The target is an ArsR-family transcriptional regulator from Bacilli, or possibly one domain of it. Its binding site combined hydrophobic side chains on helices with polar side chains and exposed backbone in nearby loops. The binder was an antibody Fv, numbered here sequentially along each chain. All structures and binding effects were predicted by computation, and none was measured.

Target sequence: MTLEQKNDLQRVKIFNALADEKRINIIRILSQQENCPRCTDIGRSLGISKSNGSYHLKILSDAQLVTIKREGVTKYVSLNTEMFKQYLPGFLATL

Starting design: VH: EVQLVESGGGLVQPGGSLRLSCAASGFILRGYNLNWVRQAPGKGLEWVGEIRKEALDFTTHYAESVKGRFTISRDDSKNSLYLQMNSLKTEDTAVYYCARLPRVVLSSGDPEAAESPWGQGTTVTVSS VL: DIVMTQTPLSLSVTPGQPASISCKSSQSLRLIPGITLLNWVLQKPGQSPQRLIYEVSNRDSGVPDRFSGSGSGTDFTLKISRVEAEDVGVYYCMQLKTLTTFGQGTKLEIK

Co-folded model of the target and the binder:
Amino acid sequence: MTLEQKNDLQRVKIFNALADEKRINIIRILSQQENCPRCTDIGRSLGISKSNGSYHLKILSDAQLVTIKREGVTKYVSLNTEMFKQYLPGFLATL
Amino acid sequence: EVQLVESGGGLVQPGGSLRLSCAASGFILRGYNLNWVRQAPGKGLEWVGEIRKEALDFTTHYAESVKGRFTISRDDSKNSLYLQMNSLKTEDTAVYYCARLPRVVLSSGDPEAAESPWGQGTTVTVSS
Amino acid sequence: DIVMTQTPLSLSVTPGQPASISCKSSQSLRLIPGITLLNWVLQKPGQSPQRLIYEVSNRDSGVPDRFSGSGSGTDFTLKISRVEAEDVGVYYCMQLKTLTTFGQGTKLEIK
């Protein structure tokens, strides 16, 4: 598999992960945050269930658009800004 | 703890230039969007502009009243924000504040990141 | 640009009495369902502005519970249930949805 083919597979994964209004709103919220919010706070802000929030965050995490870090029983989420710089330069600034 | 301190205000003639500085302490500037807000004597608050954090490509935005004349910049290595003011007019006379104006505030493990500090301001007088 | 309109522009209140300040925006301030980008800022005499309320109704740390914010996409209200002498100053609504815009301010004085 060439580097170009590998990049295109990652692009497909990223576009699939962003092809949902709730996931765009998660990225929007995270881009306008100055901290690393709890995963449960993201779901609450969107007015969706805890399980539905976890579902969306997993899709974003699998595409490497967010990083989920566990500290004890609490999960925190942050943007993977390097992934956006590499594959979607300028995208976060449009939100 | 968390502080913003403006400097560089003074008296300048119409058509002149002035550069304001804002030094941050008690937090690392790199992760935050930053704003300039001004207040003319006896008047209300007027937003001047913003510069976004590195993750948002340092994008700047300006109020229409200053667009083309003012330039906001930052030096994260010096923990500092700047406002370059050119072609100054008498209506630019004001106290200038630097501020963090967080848009979305969610609870987190770092309550200091949710704070909205303002400096004490620096006075710019544009007069013949 | 989003225009923010406050009423009244001046308010004189007897201590212990309620006060109410209205703020209207020319466009909806809703970013997403559940997040509306409307803040209230207080500037006490001789001081820098300070945030009082964020996202319509959330009191900042140290703000007494006699302050409450409410409203919807374009119509917002700040209420003080019992005005005290320390509440004097100028109250601004501000929007953060598209750039940043302040209302004209409401000067609160004690009668």

At the start, heavy-chain CDR-H1 and CDR-H3 met the target's Gln32 to Pro37 stretch, while CDR-H2 reached Gln33, Thr81, Lys85 and Leu92. Light-chain CDR-L1 covered the target surface around Ile29, Ser45 and Leu46.

## Trial 1: Changes in both chains

Heavy-chain E54D + P102N + S107K with light-chain P33V left computed binding about level with the start. The shorter heavy-chain Asp54 kept the salt bridge to target Lys85, and the other mutated residues remained peripheral. Hydrogen bonds appeared elsewhere, to the backbone of target Ser31, Gln32 and Ser45, but brought no net benefit.

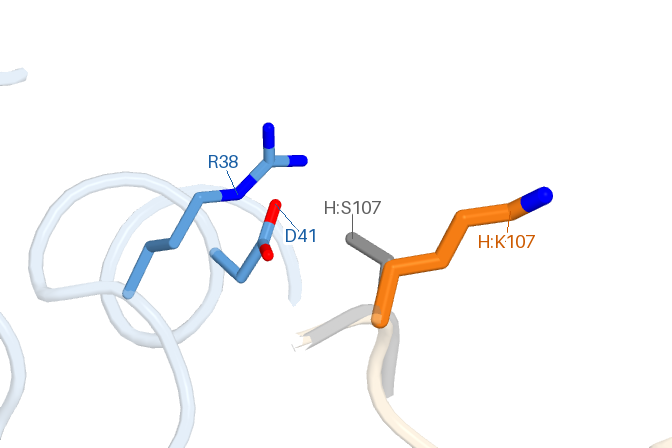
Heavy-chain S107K near target Arg38 and Asp41, with the old side chain gray, the new one orange and target residues blue. Each close-up shows one of several predicted models, with close polar atoms joined by dashes; the description keeps to bonds found in a majority of the models.

## Trial 2: Arginine in CDR-H3

Computed binding held steady with heavy-chain A113R. Arginine rested against target Asn35 as alanine had, and its charge found no salt-bridge partner.

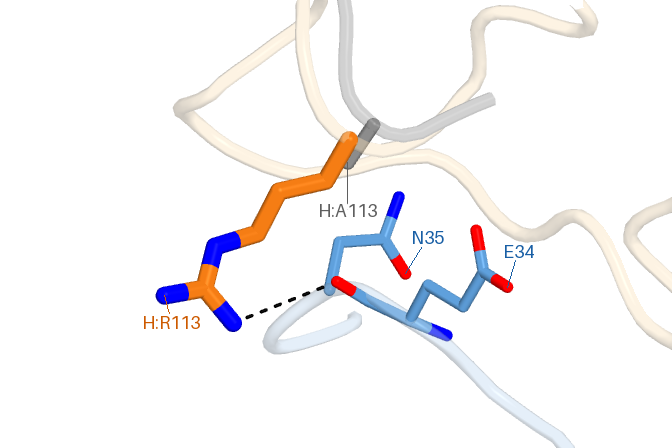
Heavy-chain A113R with target Glu34 and Asn35.

## Trial 3: Smaller side chains

Heavy-chain D57S with light-chain L37V made little difference to computed binding. Heavy-chain Asp57 had only grazed target Gly90 and Ala93, and serine grazed Gly90 alone. Light-chain position 37 had no consistent target contact in either form, so there was probably little to lose.

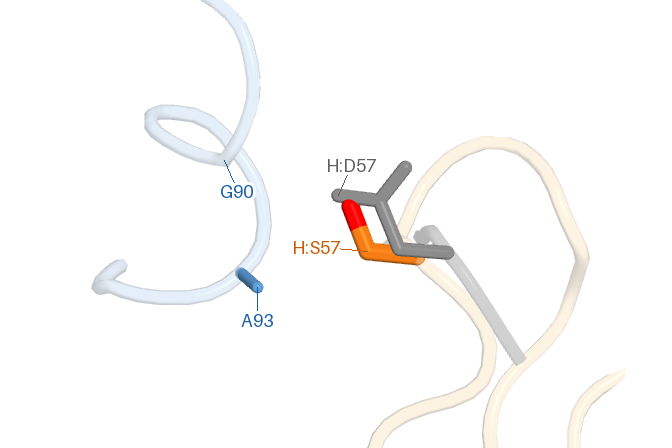
Heavy-chain D57S with target Gly90 and Ala93.

## Trial 4: Lysine to arginine

With heavy-chain K53R, computed binding was essentially unchanged. Lysine's hydrogen bond to the backbone of target Gln33 gave way to faint contacts along Leu30, Ser31, Gln33 and Glu34. That bond seemed dispensable in this setting.

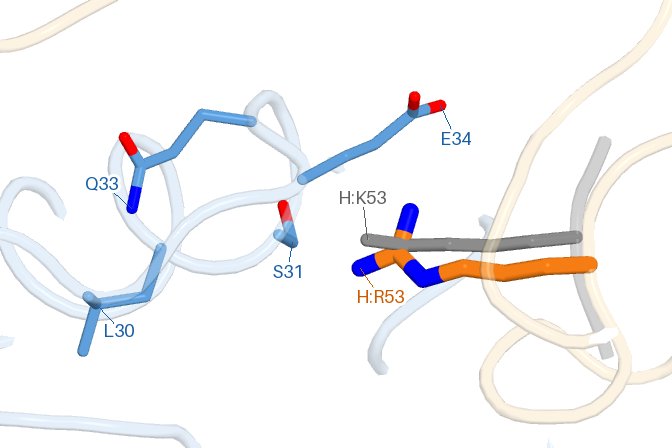
Heavy-chain K53R with target Leu30, Ser31, Gln33 and Glu34.

## Trial 5: Asparagine in CDR-H3

Heavy-chain A113N kept computed binding about the same. Asparagine lost alanine's contact with target Asn35, while heavy-chain Val104 gained a backbone hydrogen bond to target Gln32. Together with the arginine result, this suggested a tolerant position.

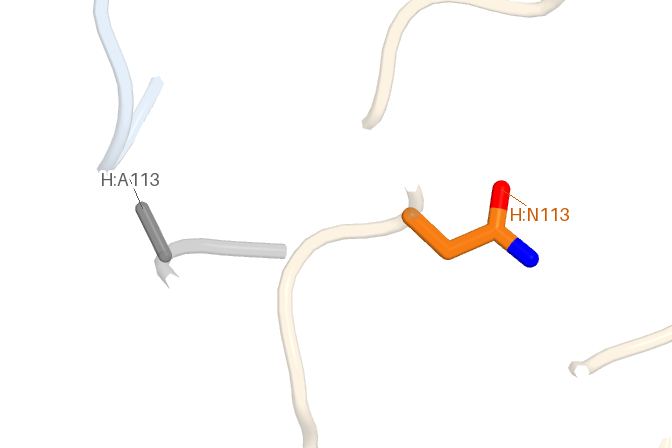
Heavy-chain A113N, with the old binder overlaid on the new pose and no target residue near enough to draw.

## Trial 6: Histidine in CDR-H3

Computed binding hardly moved with heavy-chain S107H. Serine had brushed target Arg38 and Asp41, and histidine brushed only Asp41, so the extra bulk added no firm contact.

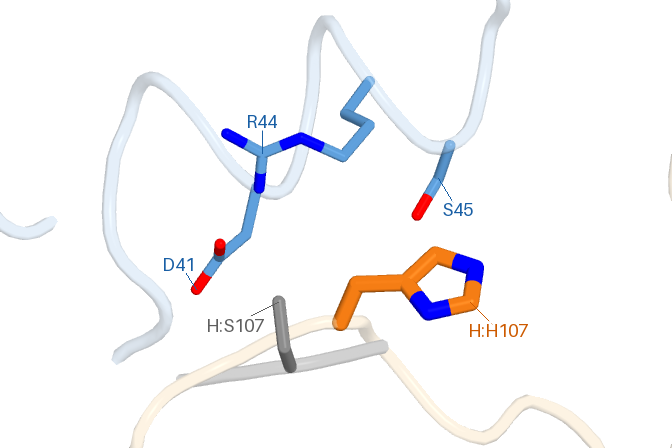
Heavy-chain S107H near target Asp41, Arg44 and Ser45, with the old binder overlaid on the new pose.

## Trial 7: A pair of histidines

Heavy-chain D57H + R103H sent computed binding down. The original residues had made only glancing contacts, the aspartate with target Gly90 and Ala93 and the arginine with target Gln32. The variant could not be placed reliably, so contacts did not explain the loss or single out either mutation. The start remained the best design so far.

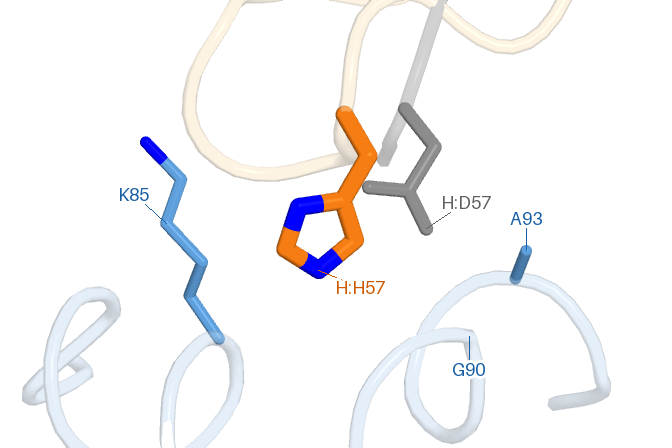
Heavy-chain D57H with target Lys85, Gly90 and Ala93.

## Trial 8: Replacing a glycine

Light-chain G34N sent computed binding up and was carried forward. Glycine had scarcely reached target Ser45. Asparagine packed against it, made a backbone-to-backbone hydrogen bond with it, and also bonded to the backbone of target Arg44. Helix ends often leave backbone groups available for pairing, which may explain why closer contact helped here.

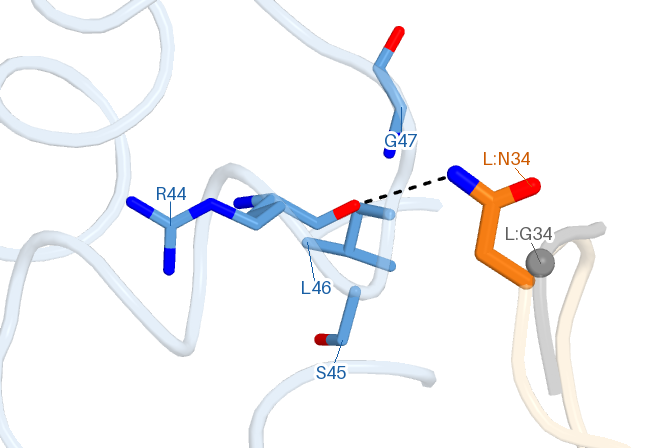
Light-chain G34N with target Arg44, Ser45, Leu46 and Gly47.

## Trial 9: Tyrosine in CDR-L1

Light-chain N34Y roughly matched the best design so far in computed binding. Tyrosine lost the hydrogen bond to target Arg44, kept the backbone bond to Ser45, and spread across Ser45, Leu46 and Gly47. Broader packing may have offset the lost bond. Asparagine was retained.

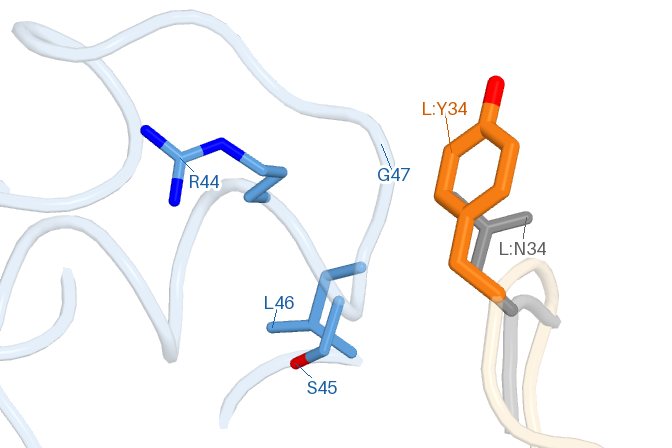
Light-chain N34Y with target Arg44, Ser45, Leu46 and Gly47.

## Trial 10: Asparagine in CDR-H2

Computed binding stayed level after heavy-chain K53N, which was not kept. In the best design so far, the lysine only skimmed target Gln33 and Glu34. Asparagine made no consistent contact, but apparently gave up little.

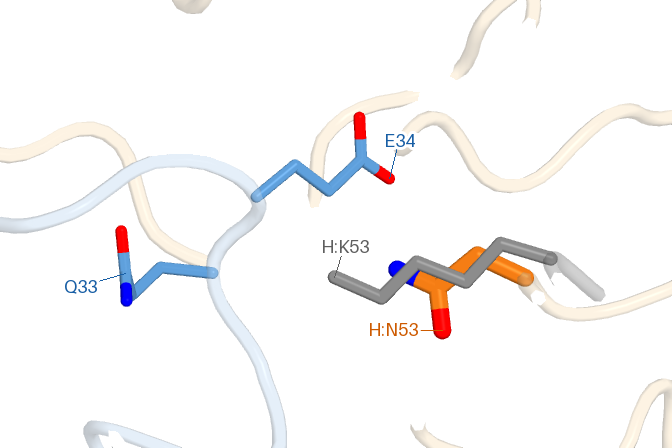
Heavy-chain K53N with target Gln33 and Glu34.

## Trial 11: Arginine in CDR-H1

With heavy-chain N33R, computed binding went up, and this variant became the best design so far. Both residues formed a hydrogen bond from their backbone to target Glu34, and arginine lost the packing that asparagine had made there. A positive charge near glutamate might have helped, but no salt bridge appeared and the contacts did not account for the gain.

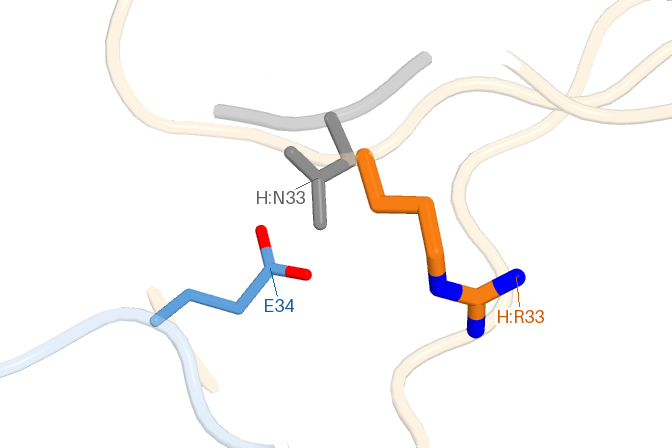
Heavy-chain N33R with target Glu34.

## Trial 12: Proline in CDR-H3

Heavy-chain S107P had no clear effect on computed binding and was not adopted at this step. Proline turned serine's faint contact with target Asp41 into packing, and heavy-chain Ser108 settled against target Asn35. Heavy-chain Arg103 lost its packing on target Gln32, perhaps cancelling those gains.

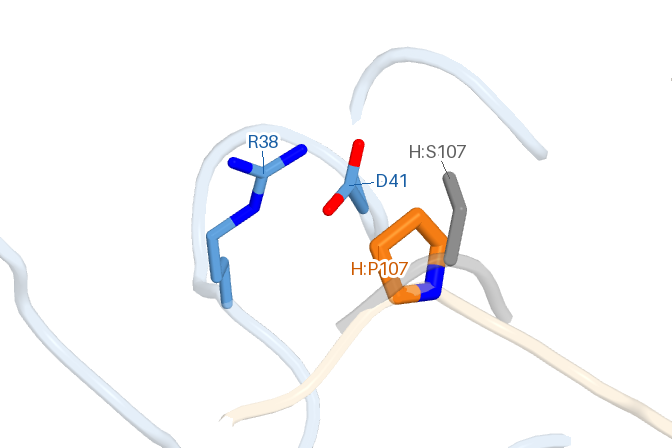
Heavy-chain S107P with target Arg38 and Asp41.

## Trial 13: Basic side chains

Heavy-chain Y32K + R33K + L106R with light-chain I32K drove computed binding far down, and no reliable complex emerged. Previously, heavy-chain Tyr32 and Arg33 had engaged target Glu34, and heavy-chain Leu106 had lain against target Gln33, Pro37 and Asp41. Light-chain Ile32 had packed against target Asn25, Ile29 and Ser45. Burying charge in place of such packing costs favorable interactions with water. This was a plausible cause, although no single mutation could be blamed, and none was kept.

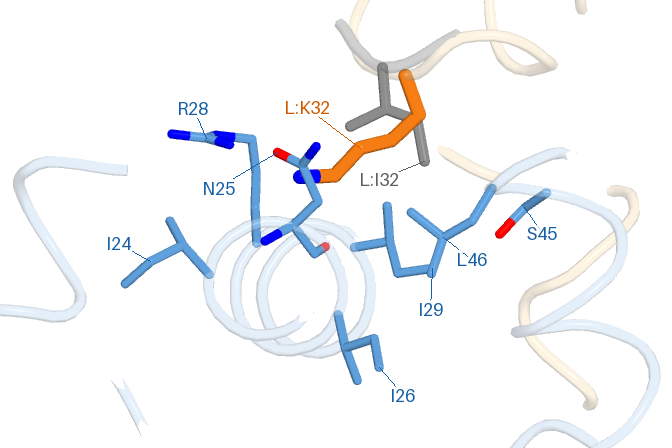
Light-chain I32K near target Asn25, Ile29, Ser45 and Leu46, with the variant overlaid on the earlier design's pose.

## Trial 14: Changes across three loops

Heavy-chain A55M + V105Q + S107P with light-chain I32V moved computed binding up, and all were carried forward. In the heavy chain, Ala55 had reached only target Thr81, whereas the longer, flexible methionine also met the hydrophobic Leu79 and Leu92. Heavy-chain Pro107 packed against target Arg38 and Asp41, and heavy-chain Gln105 lightly touched target Gln33, where valine had made no lasting contact.

Light-chain Val32 kept isoleucine's partners and added target Leu46. Fuller packing probably underlay the gain, but the credit belonged to the set, especially as the proline alone had been neutral.

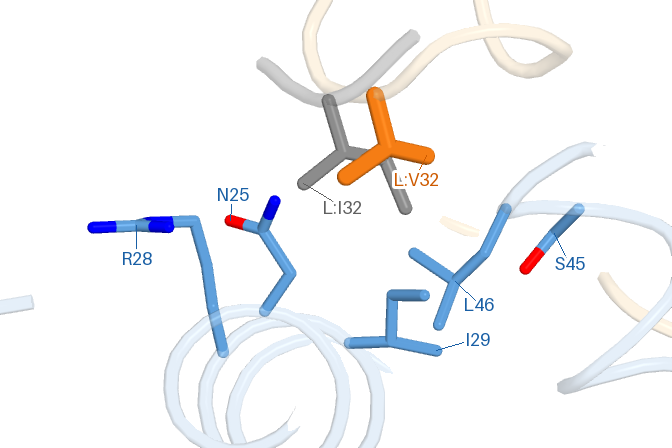
Light-chain I32V with target Asn25, Arg28, Ile29, Ser45 and Leu46.

## Trial 15: Neighbors in CDR-H1

Computed binding went up with heavy-chain Y32I + R33N, and both mutations were kept. Isoleucine packed against target Glu34 as tyrosine had, while the restored asparagine lost the backbone hydrogen bond to it. Elsewhere, heavy-chain Arg100 formed a salt bridge with target Glu34, and heavy-chain Lys53 bonded to the backbone of target Ser31 and Gln33. The benefit may therefore have been indirect, and the earlier advantage of heavy-chain Arg33 may have depended on its neighbors.

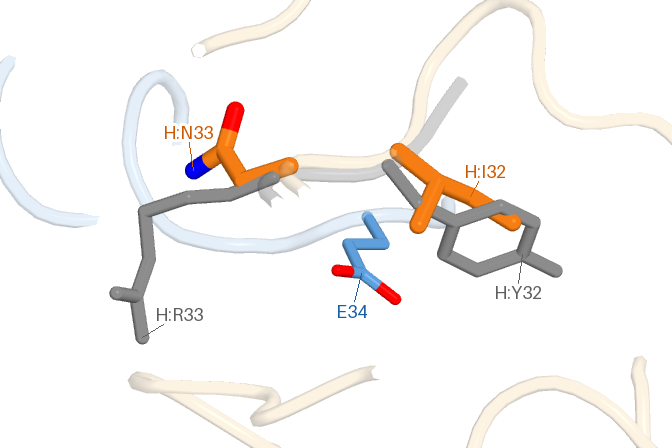
Heavy-chain Y32I + R33N with target Glu34.

## Trial 16: Phenylalanine in CDR-H2

Heavy-chain K53F brought computed binding down sharply. The ring lay against target Glu34 but could not donate lysine's hydrogen bonds to the backbone of target Ser31 and Gln33. Heavy-chain Arg52 also lost its bond to target Ala93, and heavy-chain Met55 its contact with target Leu92. Since arginine and asparagine had been tolerated in earlier designs, the drop may have reflected a bulky nonpolar ring in a polar spot, a greater role for lysine in this design, or both.

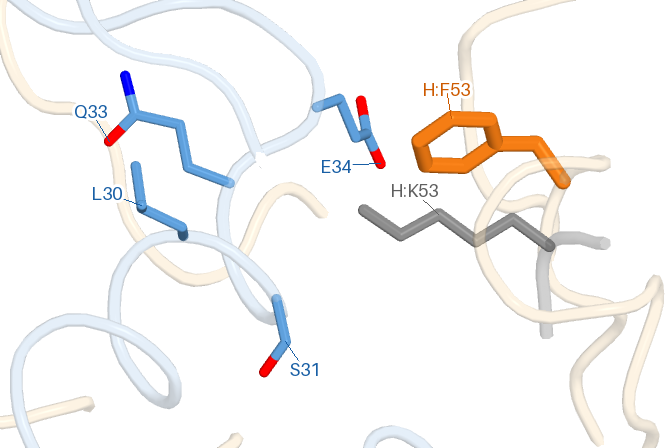
Heavy-chain K53F with target Leu30, Ser31, Gln33 and Glu34.

## What the predictions favored

The best design overall came from trial 15, with computed binding far above the start. It carried heavy-chain Y32I + A55M + V105Q + S107P and light-chain I32V + G34N, and its interface was predicted with confidence.

Final design: VH: EVQLVESGGGLVQPGGSLRLSCAASGFILRGINLNWVRQAPGKGLEWVGEIRKEMLDFTTHYAESVKGRFTISRDDSKNSLYLQMNSLKTEDTAVYYCARLPRVQLPSGDPEAAESPWGQGTTVTVSS VL: DIVMTQTPLSLSVTPGQPASISCKSSQSLRLVPNITLLNWVLQKPGQSPQRLIYEVSNRDSGVPDRFSGSGSGTDFTLKISRVEAEDVGVYYCMQLKTLTTFGQGTKLEIK

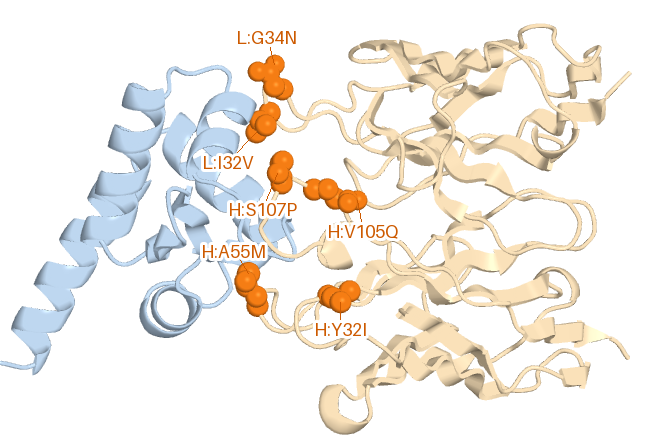
The final complex, with the target pale blue, the binder pale orange and side chains that differ from the start as orange spheres.

In the light chain, the predictions favored a branched hydrophobic residue at position 32, against target Ile29 and Leu46. At position 34, they preferred asparagine or tyrosine to glycine for engaging the helix end around target Ser45.

In the heavy chain, the favored design placed hydrophobic Met55 and Leu56 on target Leu92. Its Val104, Leu106 and Pro107 combined packing with backbone hydrogen bonds along the target's Gln32 to Ile42 stretch. Heavy-chain Ile32 and the positively charged Arg100 met target Glu34, while heavy-chain Lys53 donated hydrogen bonds to the nearby target backbone.

Substitutions at heavy-chain position 113 offered little. The predictions argued against phenylalanine at heavy-chain position 53, paired histidines at heavy-chain positions 57 and 103, and replacing several packing residues with positive charges at once.